# Tuning a nanobody against ribosome-binding factor A

The surface this nanobody covered on bacterial ribosome-binding factor A comprised the end of one helix, the loop leading out of it, and the face of a neighbouring helix. The first stretch offered exposed backbone among charged and hydrophobic side chains, while the neighbouring helix presented histidine and phenylalanine rings.

Target sequence: MSRDFSRTVRVADQIQRELALLIQNEIMDPRVGMVTLTGVEVTRDYAYAKVFYTTLGGDENIQLVEEGLKHAAGFLRSQLAGKIRLRVVPQLQFVYDESVERGMKLSRLIDEAVGKA

Starting nanobody: QVQLVESGGGSVQAGGSLRLSCAASGNIDSIYIMGWFRQGPGKEREGVASIDTRDGSTYYTDSVKGRFTISQDNAKNTIYLQMNSLKPEDTAMYFCAGAEFYAKRPLNEAVYSYWGRGTQVTVSS

Structure prediction before any mutation:
Amino acid sequence: MSRDFSRTVRVADQIQRELALLIQNEIMDPRVGMVTLTGVEVTRDYAYAKVFYTTLGGDENIQLVEEGLKHAAGFLRSQLAGKIRLRVVPQLQFVYDESVERGMKLSRLIDEAVGKA
Amino acid sequence: QVQLVESGGGSVQAGGSLRLSCAASGNIDSIYIMGWFRQGPGKEREGVASIDTRDGSTYYTDSVKGRFTISQDNAKNTIYLQMNSLKPEDTAMYFCAGAEFYAKRPLNEAVYSYWGRGTQVTVSS
Repeated sequence: MSRDFSRTVRVADQIQRELALLIQNEIMDPRVGMVTLTGVEVTRDYAYAKVFYTTLGGDENIQLVEEGLKHAAGFLRSQLAGKIRLRVVPQLQFVYDESVERGMKLSRLIDEAVGKA
Repeated sequence: QVQLVESGGGSVQAGGSLRLSCAASGNIDSIYIMGWFRQGPGKEREGVASIDTRDGSTYYTDSVKGRFTISQDNAKNTIYLQMNSLKPEDTAMYFCAGAEFYAKRPLNEAVYSYWGRGTQVTVSS
């Protein structure tokens, strides 16, 4: 199913772009420094938005990043309200994108199966 | 959960001084920036001063630079606002606030998650 035919997909894409700019321009917290947003999923009633992210630089401080984003989430939501034209601004839930970690685990399993490990 | 309790407000004549205190309790290790805000009669609340609790860096709004000093006492989990050369325009309800992350604009009230009830400062001519 194409996301281009859904209003929630268009809204999710707008939220992702605006949040990326807000994080870059308004946050100085080192816990949030090199966060990259990888996707946004919005509920049909626009009450909640899951914001998927990764970190650059291979930093193992995922817990610190999660804490920093959690503490900044209310501020980011309030700033987002001035950037998007929705009657309801969704609550933000930041979720680490484990797709990079899953790819590394699969690579390890492949290596073990062919005798590299 | 963080509780913030302001004290030290009162009435003073123009040119006088007051020192405000804000005692923090609860999960204070989560607080990265503390600040003072004020709201005068019929005005919007504005940032006055902020302090980074880790390295002591400070910010001030232009109208109070040179007259007000924010400081902290880590042993008592307390911040202060020393207000010198007070003017009638400084009359306001003063609020202590705490933020859980570092922001580029620490005098923006949207940064702050915890707020005290406020203490009144009145400066008469």

Every structure and binding outcome here was computed rather than measured. Numbering runs sequentially along each chain and follows no antibody scheme.

In the starting model, the nanobody's CDR3 ran along the target loop and reached across to the neighbouring helix. Its R105 formed a salt bridge with target E26, and Y32, in CDR1, met target R31. Each candidate carried one substitution in the incumbent, the best nanobody so far.

## A110H

A110, in CDR3, rested against target F75. Histidine made for an essentially unchanged binder in the prediction, so the incumbent stayed. H110 kept the F75 contact and also reached target S78, suggesting that there was room here but little to gain from the extra contact.

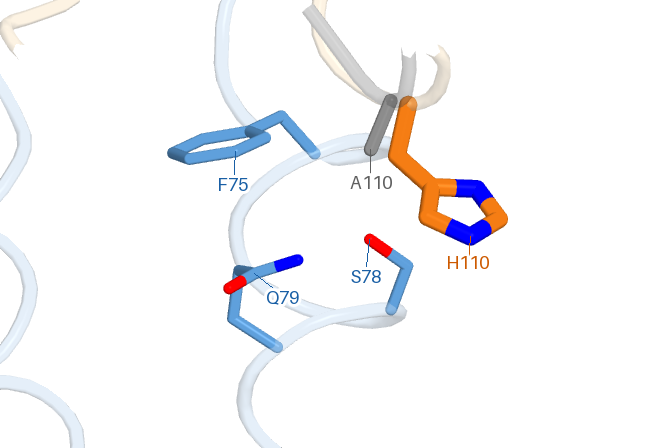
A110H, with the old side chain in gray, the new one in orange, and target F75, S78 and Q79 in blue. Only one of the repeated predictions is pictured each time, with dashes for its possible hydrogen bonds; the text counts only contacts that most of the models share.

## K104E

K104, in CDR3, lay along target N25 through M28, hydrogen-bonded to the backbone of target Q24, and paired its own backbone with that of E26. With the incumbent as the baseline, glutamate sharply lowered predicted affinity. The candidate had no reliable pose, plausibly because a negative charge now faced the acidic E26.

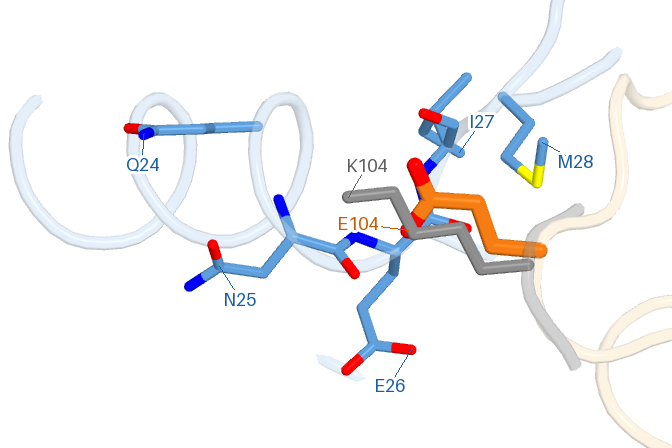
K104E laid onto the earlier design's pose, beside target Q24 through M28.

## Y32N

The nanobody's Y32 leaned on target R31 and hydrogen-bonded to it. Asparagine was computed to be unfavorable, and the complex could not be placed with confidence. The short amide probably lacked the reach and the flat aromatic face that suit an arginine partner.

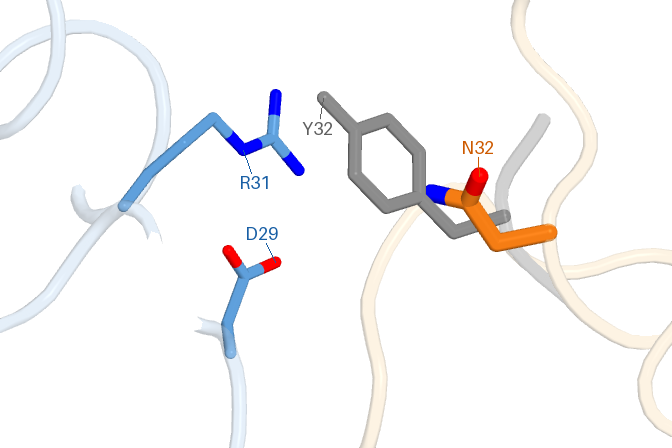
Y32N with target D29 and R31.

## F101K

F101, in CDR3, sat between I27 and D29 of the target loop and A72 and F75 of the helix. In the lysine candidate, predicted affinity decreased greatly relative to the incumbent. No dependable pose emerged, likely reflecting the cost of putting a charge into a largely hydrophobic site.

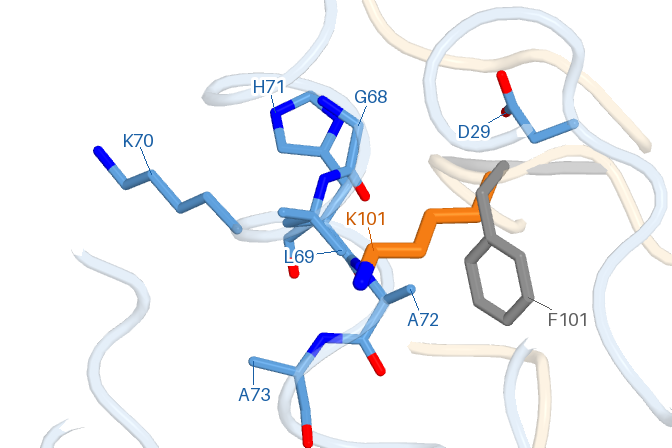
F101K superimposed on the earlier design's pose, near target D29 and G68 through A73.

## F101H

Histidine next replaced the same phenyl ring between the target's loop and helix. The modelled effect on binding was strongly detrimental, and the binding geometry was uncertain. A ring alone was apparently insufficient, imidazole being smaller and more polar than phenyl.

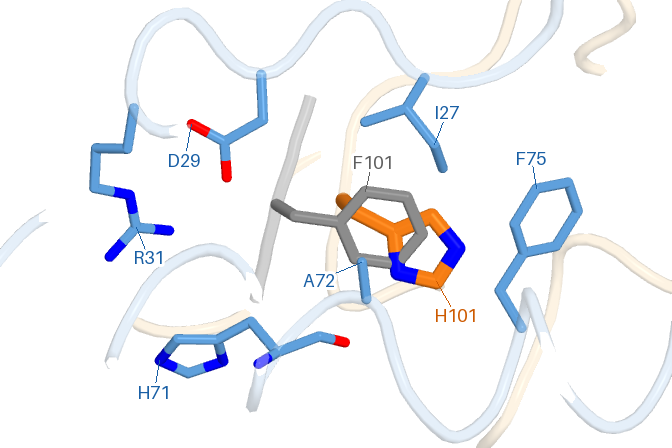
F101H among target I27, D29, R31, H71, A72 and F75.

## Y102I

Y102, in CDR3, made backbone hydrogen bonds with target M28 and D29 and lay against both, as well as P30. Isoleucine made for a better predicted binder and was carried forward. I102 kept the same contacts, so they do not explain the gain. Its β-branched side chain may have favored the extended backbone that pairs with the target loop.

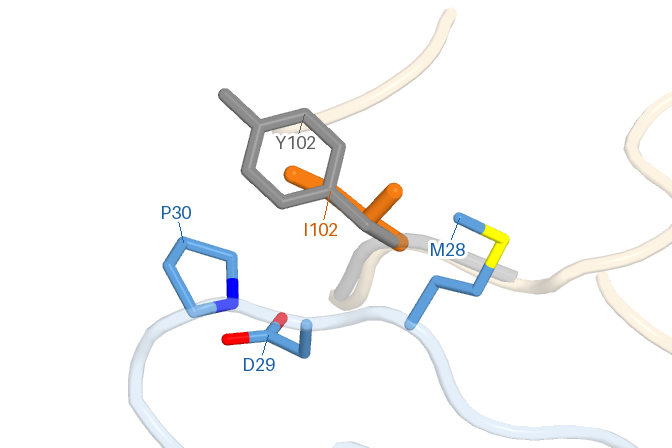
Y102I against target M28, D29 and P30.

## N108E

N108, in CDR3, only grazed target F75 and Q79. Compared with the new incumbent, glutamate lowered predicted affinity and was dropped. E108 held no lasting contact with the target. So small a change in contact hardly explains the loss, though the added charge may have disturbed CDR3.

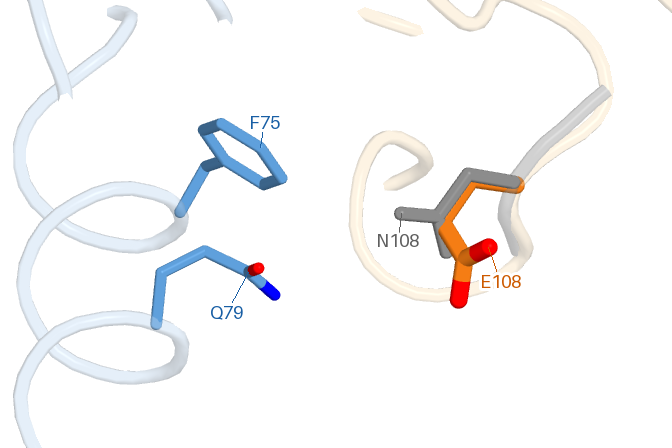
N108E near target F75 and Q79.

## E100T

E100, in CDR3, touched target H71 and hydrogen-bonded through its backbone to target R31. Threonine was favorable in the prediction and joined Y102I in the incumbent. T100 preserved both interactions and added a hydrogen bond to H71. Its short, hydroxyl-bearing side chain probably met the histidine more readily than the long carboxylate had, although removing the charge may also have helped.

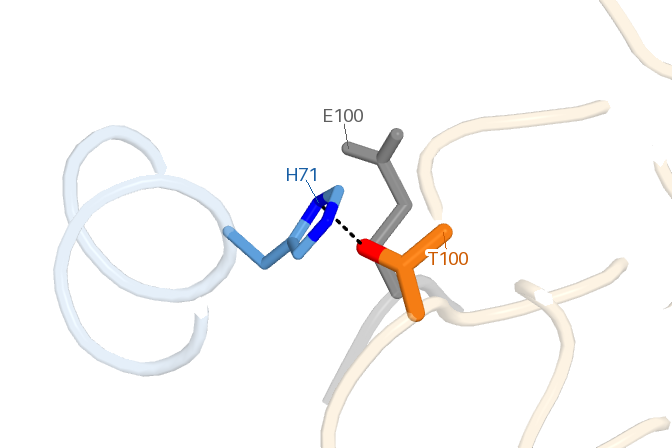
E100T beside target H71.

## V111A

V111, in CDR3, also bore on target F75. With alanine there, expected affinity roughly matched the incumbent, and valine was retained. A111 still touched F75, which suggests that valine's extra methyl groups contributed little.

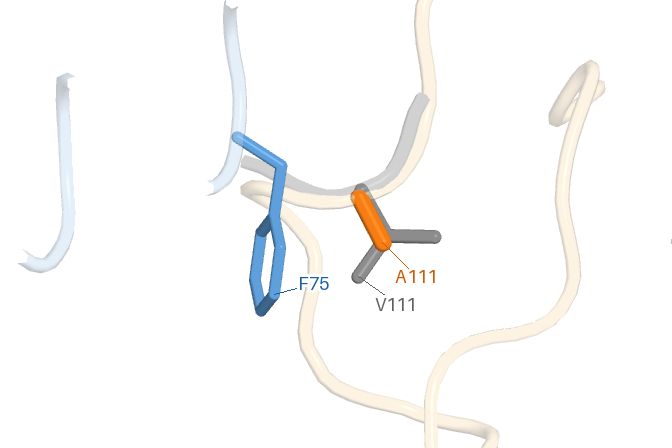
V111A next to target F75.

## A103V

A103, in CDR3, made only glancing contact with target E26 and M28. The predicted effect of valine on binding was detrimental, so alanine stayed. V103 reached target F75, but the nanobody's A110 lost its own contact with that ring. The added bulk seems to have shifted CDR3, trading one contact for another at a net cost.

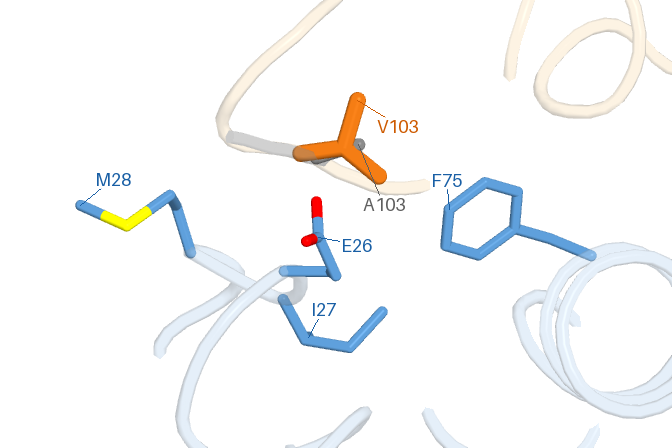
A103V with target E26, I27, M28 and F75.

## F101P

In the incumbent, F101 now touched target H71 as well as I27, D29, A72 and F75. Proline made for a far worse predicted binder, with no trustworthy pose. It removed the aromatic surface and may also have distorted the backbone between T100 and I102, both of which hydrogen-bonded to the target loop.

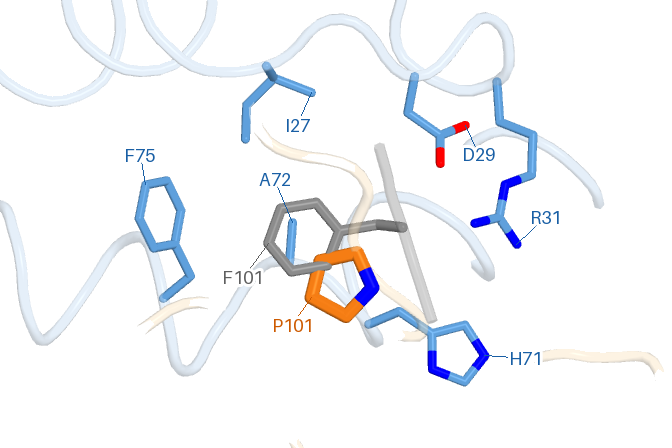
F101P placed on the earlier design's pose, among target I27, D29, R31, H71, A72 and F75.

## A103I

Isoleucine replaced the nanobody's A103, which had just brushed target E26 and M28. Against the incumbent baseline, it lowered modelled affinity steeply. The candidate could not be positioned reliably. As with valine, a branched side chain probably crowded this part of CDR3.

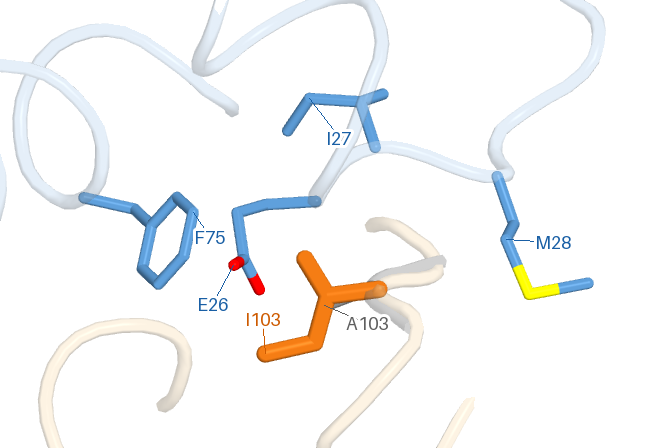
A103I near target E26, I27, M28 and F75.

## D52S

D52, in CDR2, had no persistent contact with the target. Serine was predicted to be favorable, and this candidate became the incumbent. S52 made no stable contact either, so the interface offers no direct explanation. Removing a charge may have helped the nanobody's own loops settle, but that is conjecture.

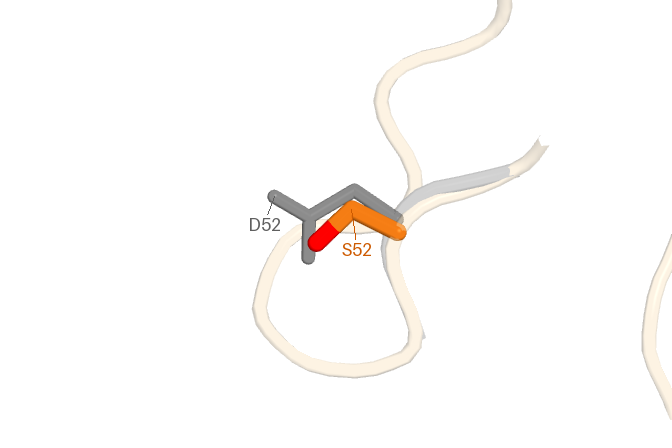
D52S, with no target residue close enough to be drawn.

## A103T

A103 still barely reached target E26 and M28 when threonine took its place. Computed affinity fell far below that of the incumbent, and no convincing pose was found. Threonine is close to valine in size yet fared worse, so its polarity may have added to the cost of branching.

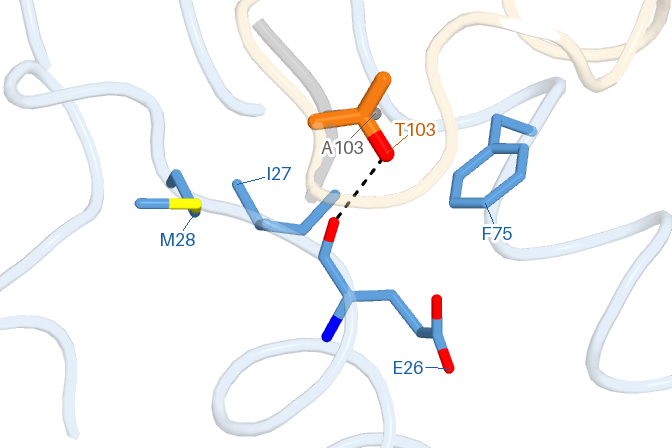
A103T beside target E26, I27, M28 and F75.

## F101M

Methionine replaced F101 in its seat among target I27, D29, H71, A72 and F75. The effect on predicted binding was severely detrimental, leaving the pose unresolved. Hydrophobicity alone was apparently not enough. Taken with lysine, histidine and proline, this result points to a need for a broad, flat, nonpolar ring.

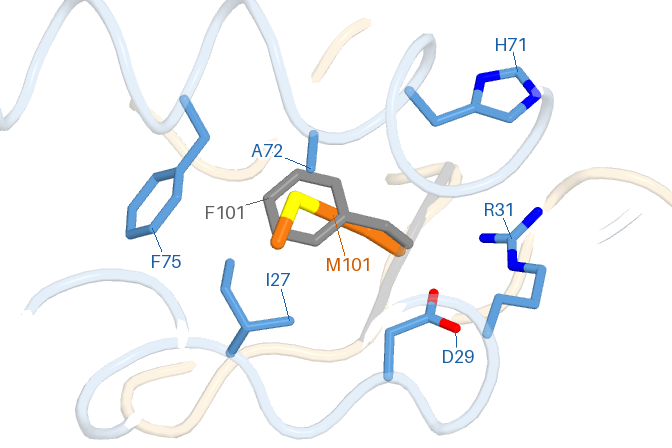
F101M among target I27, D29, R31, H71, A72 and F75.

## The resulting nanobody and its interface

The best design overall carried Y102I, E100T and D52S: QVQLVESGGGSVQAGGSLRLSCAASGNIDSIYIMGWFRQGPGKEREGVASISTRDGSTYYTDSVKGRFTISQDNAKNTIYLQMNSLKPEDTAMYFCAGATFIAKRPLNEAVYSYWGRGTQVTVSS

It was predicted to bind far better than the starting nanobody, although confidence in its modelled interface was only moderate.

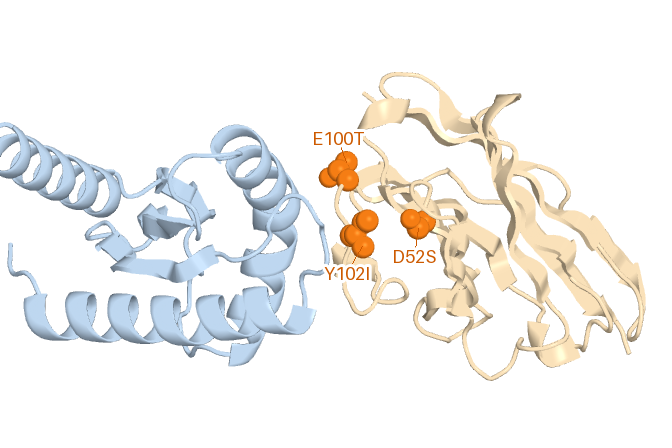
The whole final complex, with the target in pale blue, the nanobody in pale orange, and the side chains from D52S, E100T and Y102I as orange spheres.

The predictions favored a CDR3 that followed the target loop with its backbone while setting F101 between that loop and the neighbouring helix. Phenylalanine beat every alternative tried there by a wide margin. On either side, the models preferred threonine at 100, a short hydrogen-bonding partner for target H71, and the branched, hydrophobic isoleucine at 102, against target M28 and D29.

They also favored lysine over an acid at nanobody position 104, near target E26, and tyrosine over asparagine at 32, against target R31. The nanobody's R105 kept its salt bridge to E26 but was never varied. Positions 110 and 111 covered target F75 and each tolerated the change in size tried, while serine at 52 helped without steadily touching the target.

The changes to avoid, on these predictions, were removing the rings of nanobody F101 or Y32, placing glutamate at 104 or 108, and replacing the small A103 with a β-branched side chain.